# A minibinder against a DUF6998 domain

The starting design is a 67-residue helical minibinder that rests its third and fourth helices, and the loop between them, on a DUF6998 domain-containing protein from Gammaproteobacteria.

Target sequence: MELSDLTEKELLQLQASATNELLKRGVVRTQNNPLGDYTEWLVANAFELELQSNSKAGYDGVDRRGVRYQIKGRRVTPKNNSRQLSAIRKYEEKDFDVLVAVIYDENFNVIEAVQFPHEVVADYATYRSHVNAHILTLKGPILNDPRVISIVSQLKS

Starting binder: DEERKKFFQELKEQLKDLPEEVQKALDDLEENGADNQEIEDFIINVAGKYGVKINFSESMIEFLESQ

This is the structural model for those sequences.
């Protein structure tokens, strides 16, 4: 389909239709966090997780063994190539056991994906008092830590 | 929706004393339908750059984390 052949109205209709279909499929839950919702959906399908709907739980999904997963997705583009993950709030409460981070290119292809235990966050994240959260960027030495396990192959299947 | 309006109202109140360029950027984020990745990137950057502490209400956190 050539997007340049569509009128402005047809482009708006296409955008609305795609959004509504993602909502209908349960891939996204709102229009405000499509990347986060998609990442949770993707990881939950690959790891057979039961997703948590209560944001106060401090984790996003749990597997059959009871392991609690925090799931974060980040899309990088030429305009903004940061690998900074979304804020990790209440880190000291230990509400999750494993963090999953997925990095996408601008076309939503997975270009890096890892999982690591809760304790690894403290070794690489910085607590930022102005937002009262630990901020972790998925770049540099963390990627060479033996506790950080690539899961790219698991998300492509 | 109403949760998005509430979020931006609370955020704008906390950032109201910052330069006009910040106010314009906030308006643009709200009006252009910025997603939560874009919004949180902005908050972290602005709070750090200007040394402003953001007090996240329960509803603000719920909005950012998609419940």

On helix 3, binder E40 and D41 form salt bridges with target R89 and R74 respectively, and binder I44 lies against target I135. The loop runs past target H130 and V131, while helix 4 meets target N32, K56 and R89.

Every structure and binding outcome here is computed, not measured. Each mutant is built from, and compared with, the best design so far, called the incumbent. All substitutions are in the binder.

## The contact helices and their connecting loop

For E40I, the predicted verdict is a greatly impaired binder. The glutamate pairs with target R89, lies against target S86 and A87, and hydrogen-bonds to the backbone of the latter. Isoleucine supplies neither charge nor a side-chain acceptor, which probably explains why the mutant cannot be placed reliably.

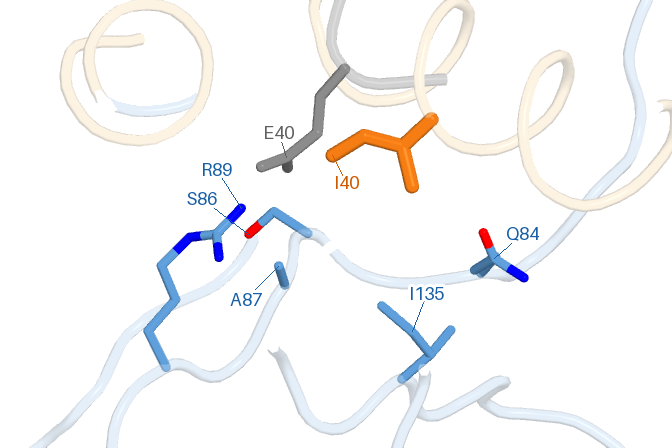
E40I beside target S86, A87 and R89, with the old side chain gray, the new one orange and target residues blue. In every panel, a dashed line is a polar contact in that particular model; only those that persist from model to model count as bonds in the text.

For the binder carrying I54E, predicted association is disfavored relative to the incumbent. I54 shares a backbone hydrogen bond with target H130, and the mutant has no dependable binding geometry. Glutamate has the same backbone groups, so the isoleucine side chain may help by holding the loop in shape.

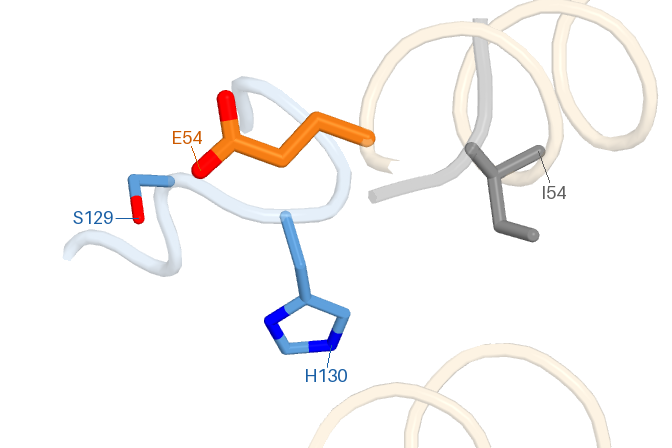
I54E beside target S129 and H130.

Binding under E65D is predicted to be preserved. Both side chains form a salt bridge with target R89, suggesting that the carboxylate matters more here than its reach. The starting design remains the incumbent.

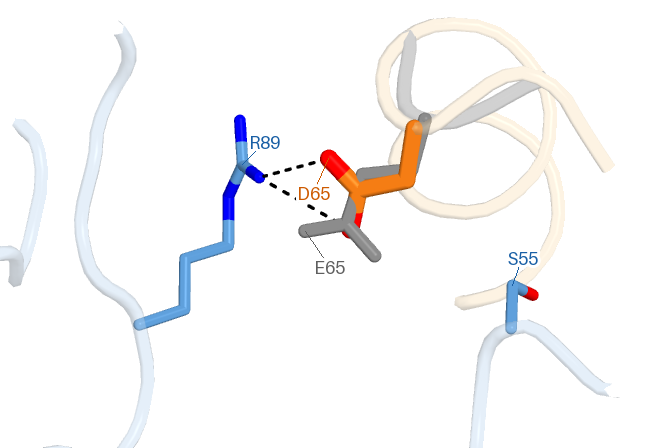
E65D with target S55 and R89.

The computed outcome of V22I/Q37D/G48Q/E65K is a large loss, with no convincing placement on the target. In the incumbent, Q37 rests against target R74 and hydrogen-bonds to the backbone of target R75, while V22 and G48 make little or no contact. E65K reverses the charge facing target R89, a plausible cost that cannot be separated from the other substitutions.

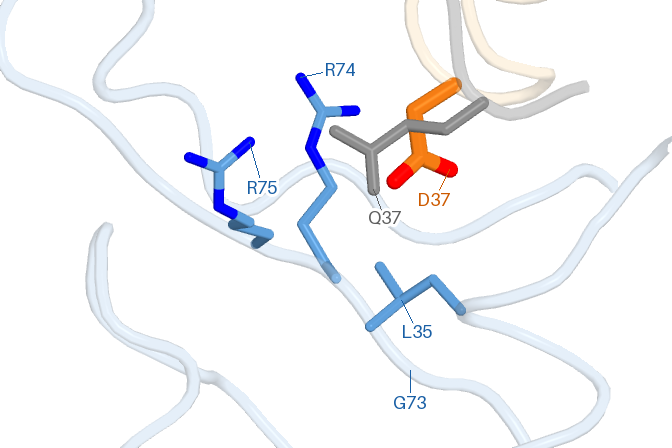
Q37D with target L35, G73, R74 and R75.

Against the target, R4E/D41E/F56V/E58Y is predicted to perform far worse than the incumbent. Binder R4 only grazes the target, but D41 pairs with target R74, F56 covers target V131 and E58 pairs with target K56. Shrinking the hydrophobic group and removing an acid could both hurt, although the modelled complex is too uncertain to assign blame.

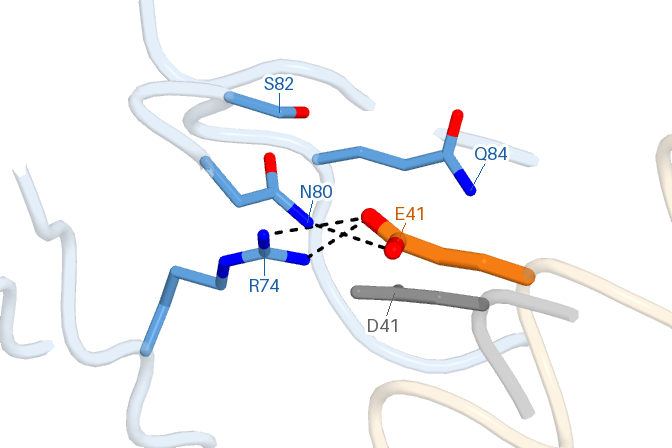
D41E with target R74, N80, S82 and Q84.

The modelled interaction between the target and Q37A/A47I/F56Y/E65I suffers severely. The mutant gives up the amide that reaches target R75 and the acid that meets target R89, and adds bulk beside target H130 and V131. No trustworthy arrangement emerges, so the individual effects remain unknown.

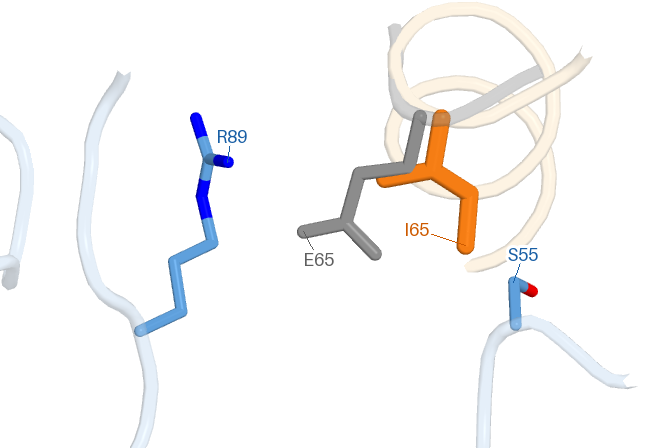
E65I near target S55 and R89, with the mutant superimposed on the earlier design's pose.

## The C-terminal tail and the acidic side chains

For Q67K, the predicted verdict is an improved binder. The terminal glutamine only skims target S53 to S55. Lysine forms salt bridges with target E40 and D60, hydrogen-bonds to the backbone of target Q52 and lies along target S53 and S55. Binder S66 also gains hydrogen bonds to target R29 and T30. Reaching the acidic patch apparently outweighs the nearby positive charge of target R29, and this mutant becomes the incumbent.

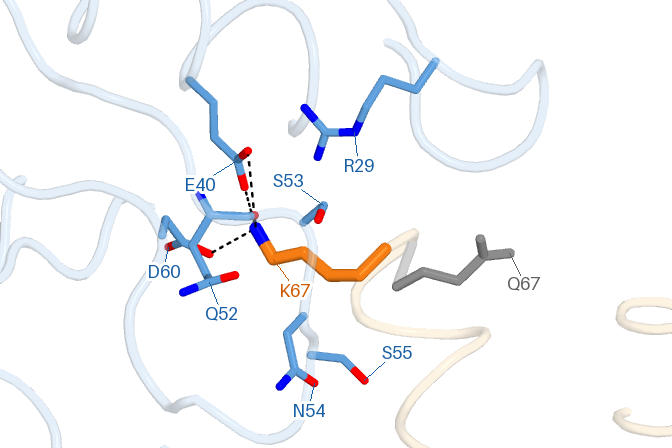
Q67K among target R29, E40, Q52, S53, S55 and D60.

For the binder carrying E40A, predicted association is strongly disfavored. Alanine keeps none of the glutamate's contacts with target S86, A87 and R89. Binder I44 also leaves target I135, and binder E65 loses its bridge to target R89. New contacts by binder D41 and F56 do not compensate. Taken with E40I, this suggests that the glutamate anchors the surrounding interface.

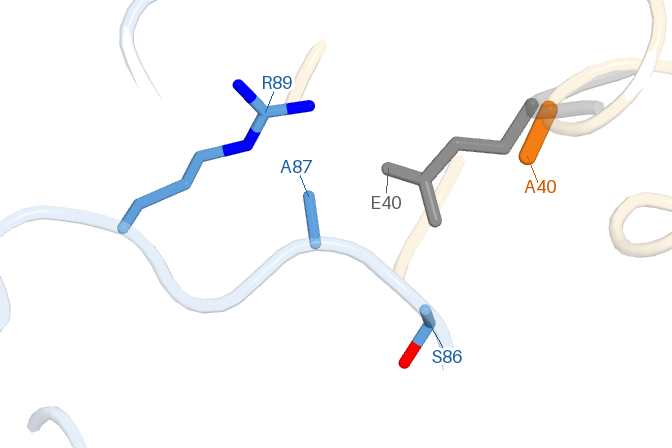
E40A with target S86, A87 and R89.

Binding under D1N/E13D/N45D/E62D is predicted to improve. Binder positions 1, 13 and 45 have no lasting target contact before or after. D62 hydrogen-bonds to target S55, which E62 only brushes, and binder S66 gains a hydrogen bond to target D37. These bonds offer an explanation, but no substitution is tested alone. All four pass into the new incumbent.

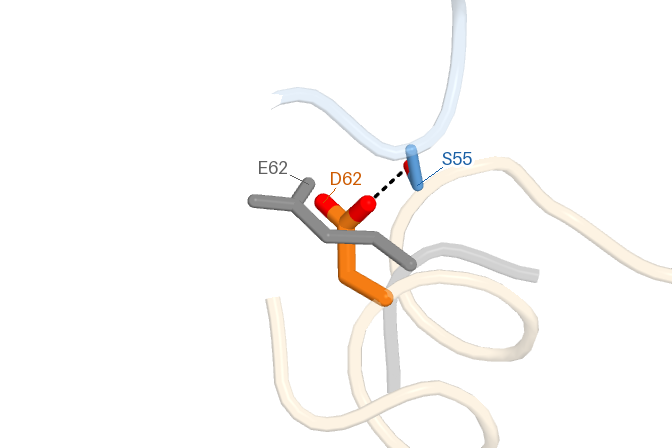
E62D beside target S55.

## Around target R74 and R89

The computed outcome of Q37R/D41E/K53E/S66A is a large loss. Binder R37 finds backbone hydrogen bonds at target G73 and Q84 but brings a positive charge close to target R74. Binder A66 loses the serine's bonds to target R29, T30 and D37. Binder E41 retains its salt bridge, and position 53 stays peripheral. Repulsion and a loosened tail are both plausible causes.

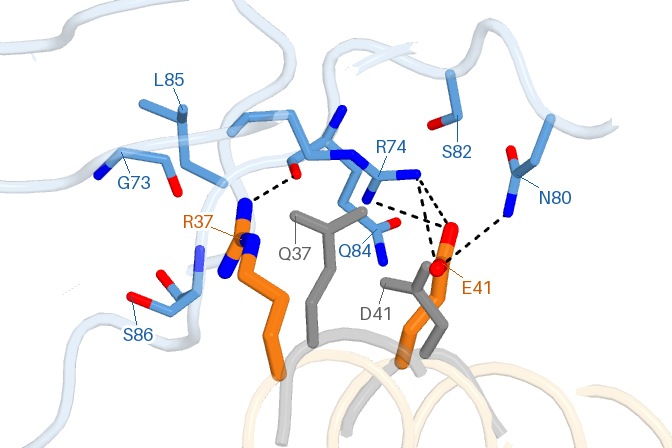
Q37R/D41E with target G73, R74, N80, Q84, L85 and S86.

Against the target, D41E alone is predicted to perform worse than the incumbent. The longer acid still pairs with target R74 and adds a hydrogen bond to target N80. Elsewhere, binder N36 gains a bond to the backbone of target N32, while binder S66 loses its bond to target D37. These contacts do not clearly explain the decline.

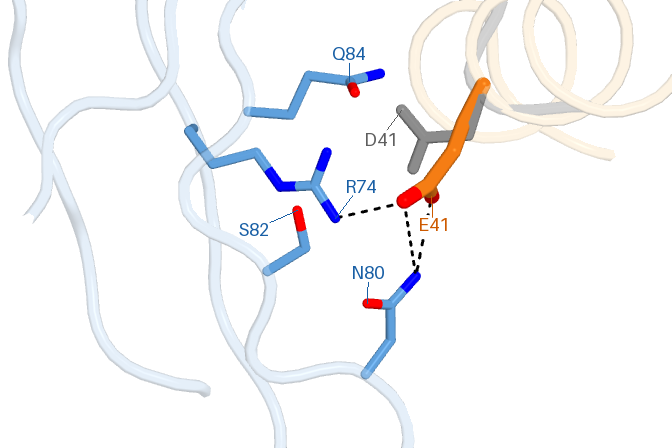
D41E beside target R74 and N80.

The modelled interaction between the target and E65H suffers. Histidine loses the salt bridge to target R89 and only grazes target N33 and S55, although binder F56 now leans on that arginine. Since aspartate is tolerated in the starting design, negative charge appears to be the useful feature.

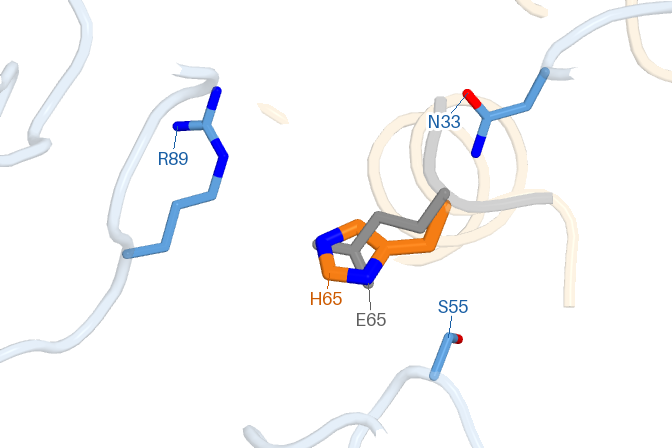
E65H with target N33, S55 and R89.

For Q37F, the predicted verdict is a greatly impaired binder. The ring sits against target L35 and R74 but cannot replace the hydrogen bond to the backbone of target R75. Binder N36 loses contact with target N33, and binder S66 its bonds to target R29 and T30. The glutamine may therefore help seat the binder as a whole.

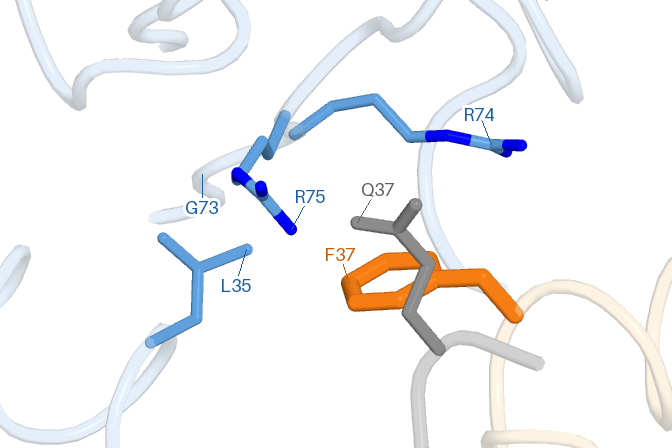
Q37F among target L35, G73, R74 and R75.

## The tail and the edge near target H130

For the binder carrying K67Q, predicted association is disfavored. Glutamine hydrogen-bonds to target R29 and rests on target G36 and D37, but the salt bridges to target E40 and D60 disappear, as do the hydrogen bonds of binder S66. This reversal supports the inference that lysine holds the tail in place.

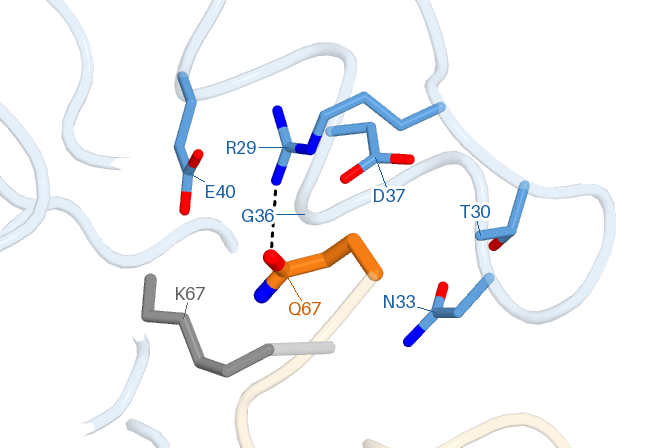
K67Q near target R29, G36, D37 and E40, with the old binder superimposed on the new pose.

Binding under Q14K/I44L/D62E/K67Q is predicted to be severely impaired. Binder position 14 stays out of contact, and L44 touches target V131 and I135 as isoleucine does. However, position 62 loses its bond to target S55, position 67 loses its salt bridges, and binder E40 no longer pairs with target R89. The loss exceeds that of K67Q alone, so the other substitutions probably contribute.

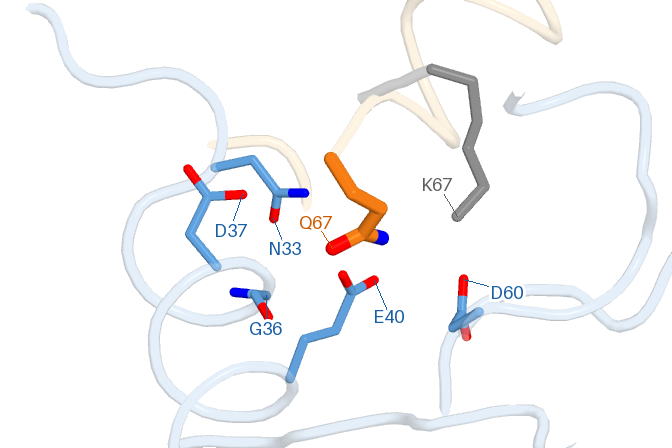
K67Q near target N33, D37, E40 and D60, with the old binder overlaid on the new pose.

The computed outcome of A47L is an improvement. Like alanine, leucine makes only glancing contact with target H130, so direct packing does not explain the gain. Helix 3 may instead settle differently: binder D41 hydrogen-bonds to target N80, the backbone of binder I43 bonds to target H130, and binder I44 trades target V131 for Q84. L47 is carried forward in the incumbent.

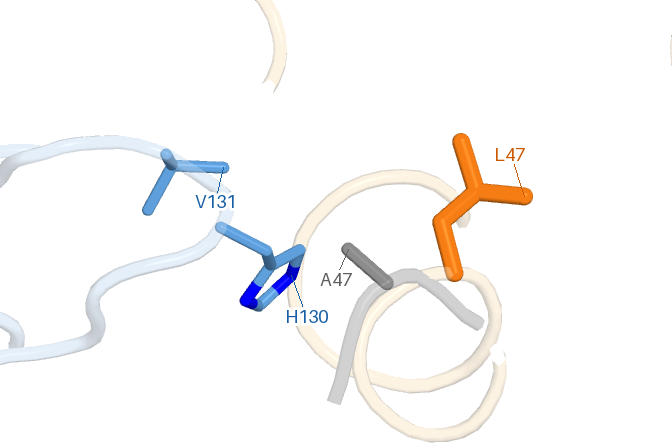
A47L beside target H130 and V131.

Against the target, E40P/D45I/F63R/K67R is predicted to perform far worse, with no reliable binding arrangement. Proline removes the acid facing target R89 and may distort helix 3. The other substitutions replace binder D45, which now hydrogen-bonds to target Q84, binder F63, which rests on target N32, and the terminal lysine. Their separate costs are unresolved.

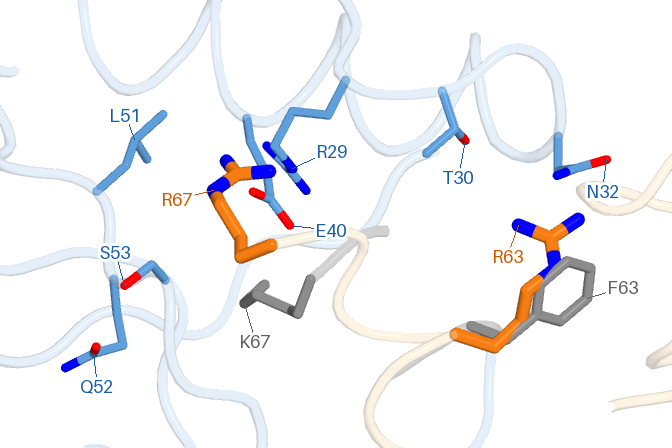
F63R/K67R near target R29, N32, E40 and Q52, with the mutant superimposed on the earlier design's pose.

The modelled interaction between the target and N1D/D13E/D62E/K67Q suffers. Binder positions 1 and 13 make little or no contact, and here E62 keeps the hydrogen bond to target S55. Binder Q67 merely leans on target R29 in place of the lysine's salt bridges, while binder N36 and L64 lose contacts around target N32 and N33. The result is consistent with K67Q alone.

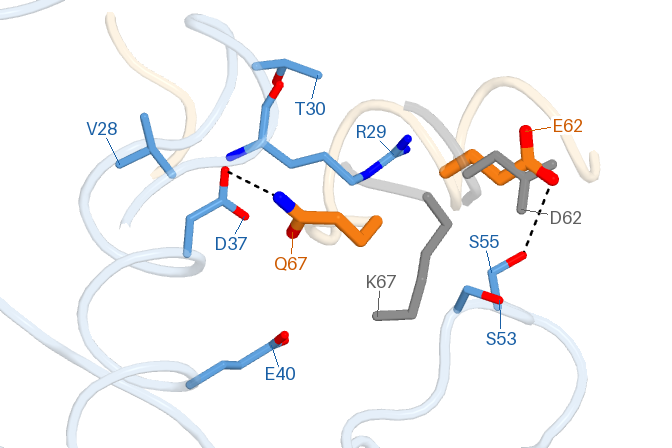
D62E/K67Q with target R29, D37, E40, S53 and S55.

## The whole interface

The best design carries D1N/E13D/N45D/A47L/E62D/Q67K and is predicted to bind far better than the starting design, through a confidently modelled interface.

Final binder: NEERKKFFQELKDQLKDLPEEVQKALDDLEENGADNQEIEDFIIDVLGKYGVKINFSESMIDFLESK

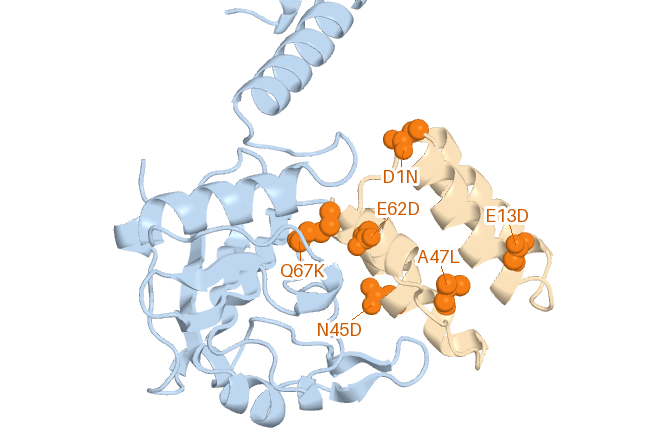
The final complex, with the target pale blue, the binder pale orange and side chains that differ from the start as orange spheres.

The predictions favor a binder that matches this target's charges patch by patch. Target R89 calls for glutamate at binder position 40 and an acid at 65, while target R74 is better served by aspartate than glutamate at binder position 41. Target E40 and D60 favor lysine at binder position 67, with the neighboring S66 hydrogen-bonding alongside. Binder position 37 does best with glutamine, whose amide reaches the target backbone.

Among the binder's nonpolar residues, the predictions favor leucine over alanine at 47 and isoleucine over glutamate at 54. Binder I44, F56, I61 and F63 provide packing, and D62 a hydrogen bond, although none is tested alone. The changes to avoid are nonpolar replacements at 40, a phenyl ring at 37, removal of the charge at 65 or 67 and, more tentatively, positive charge beside target R74 or R89.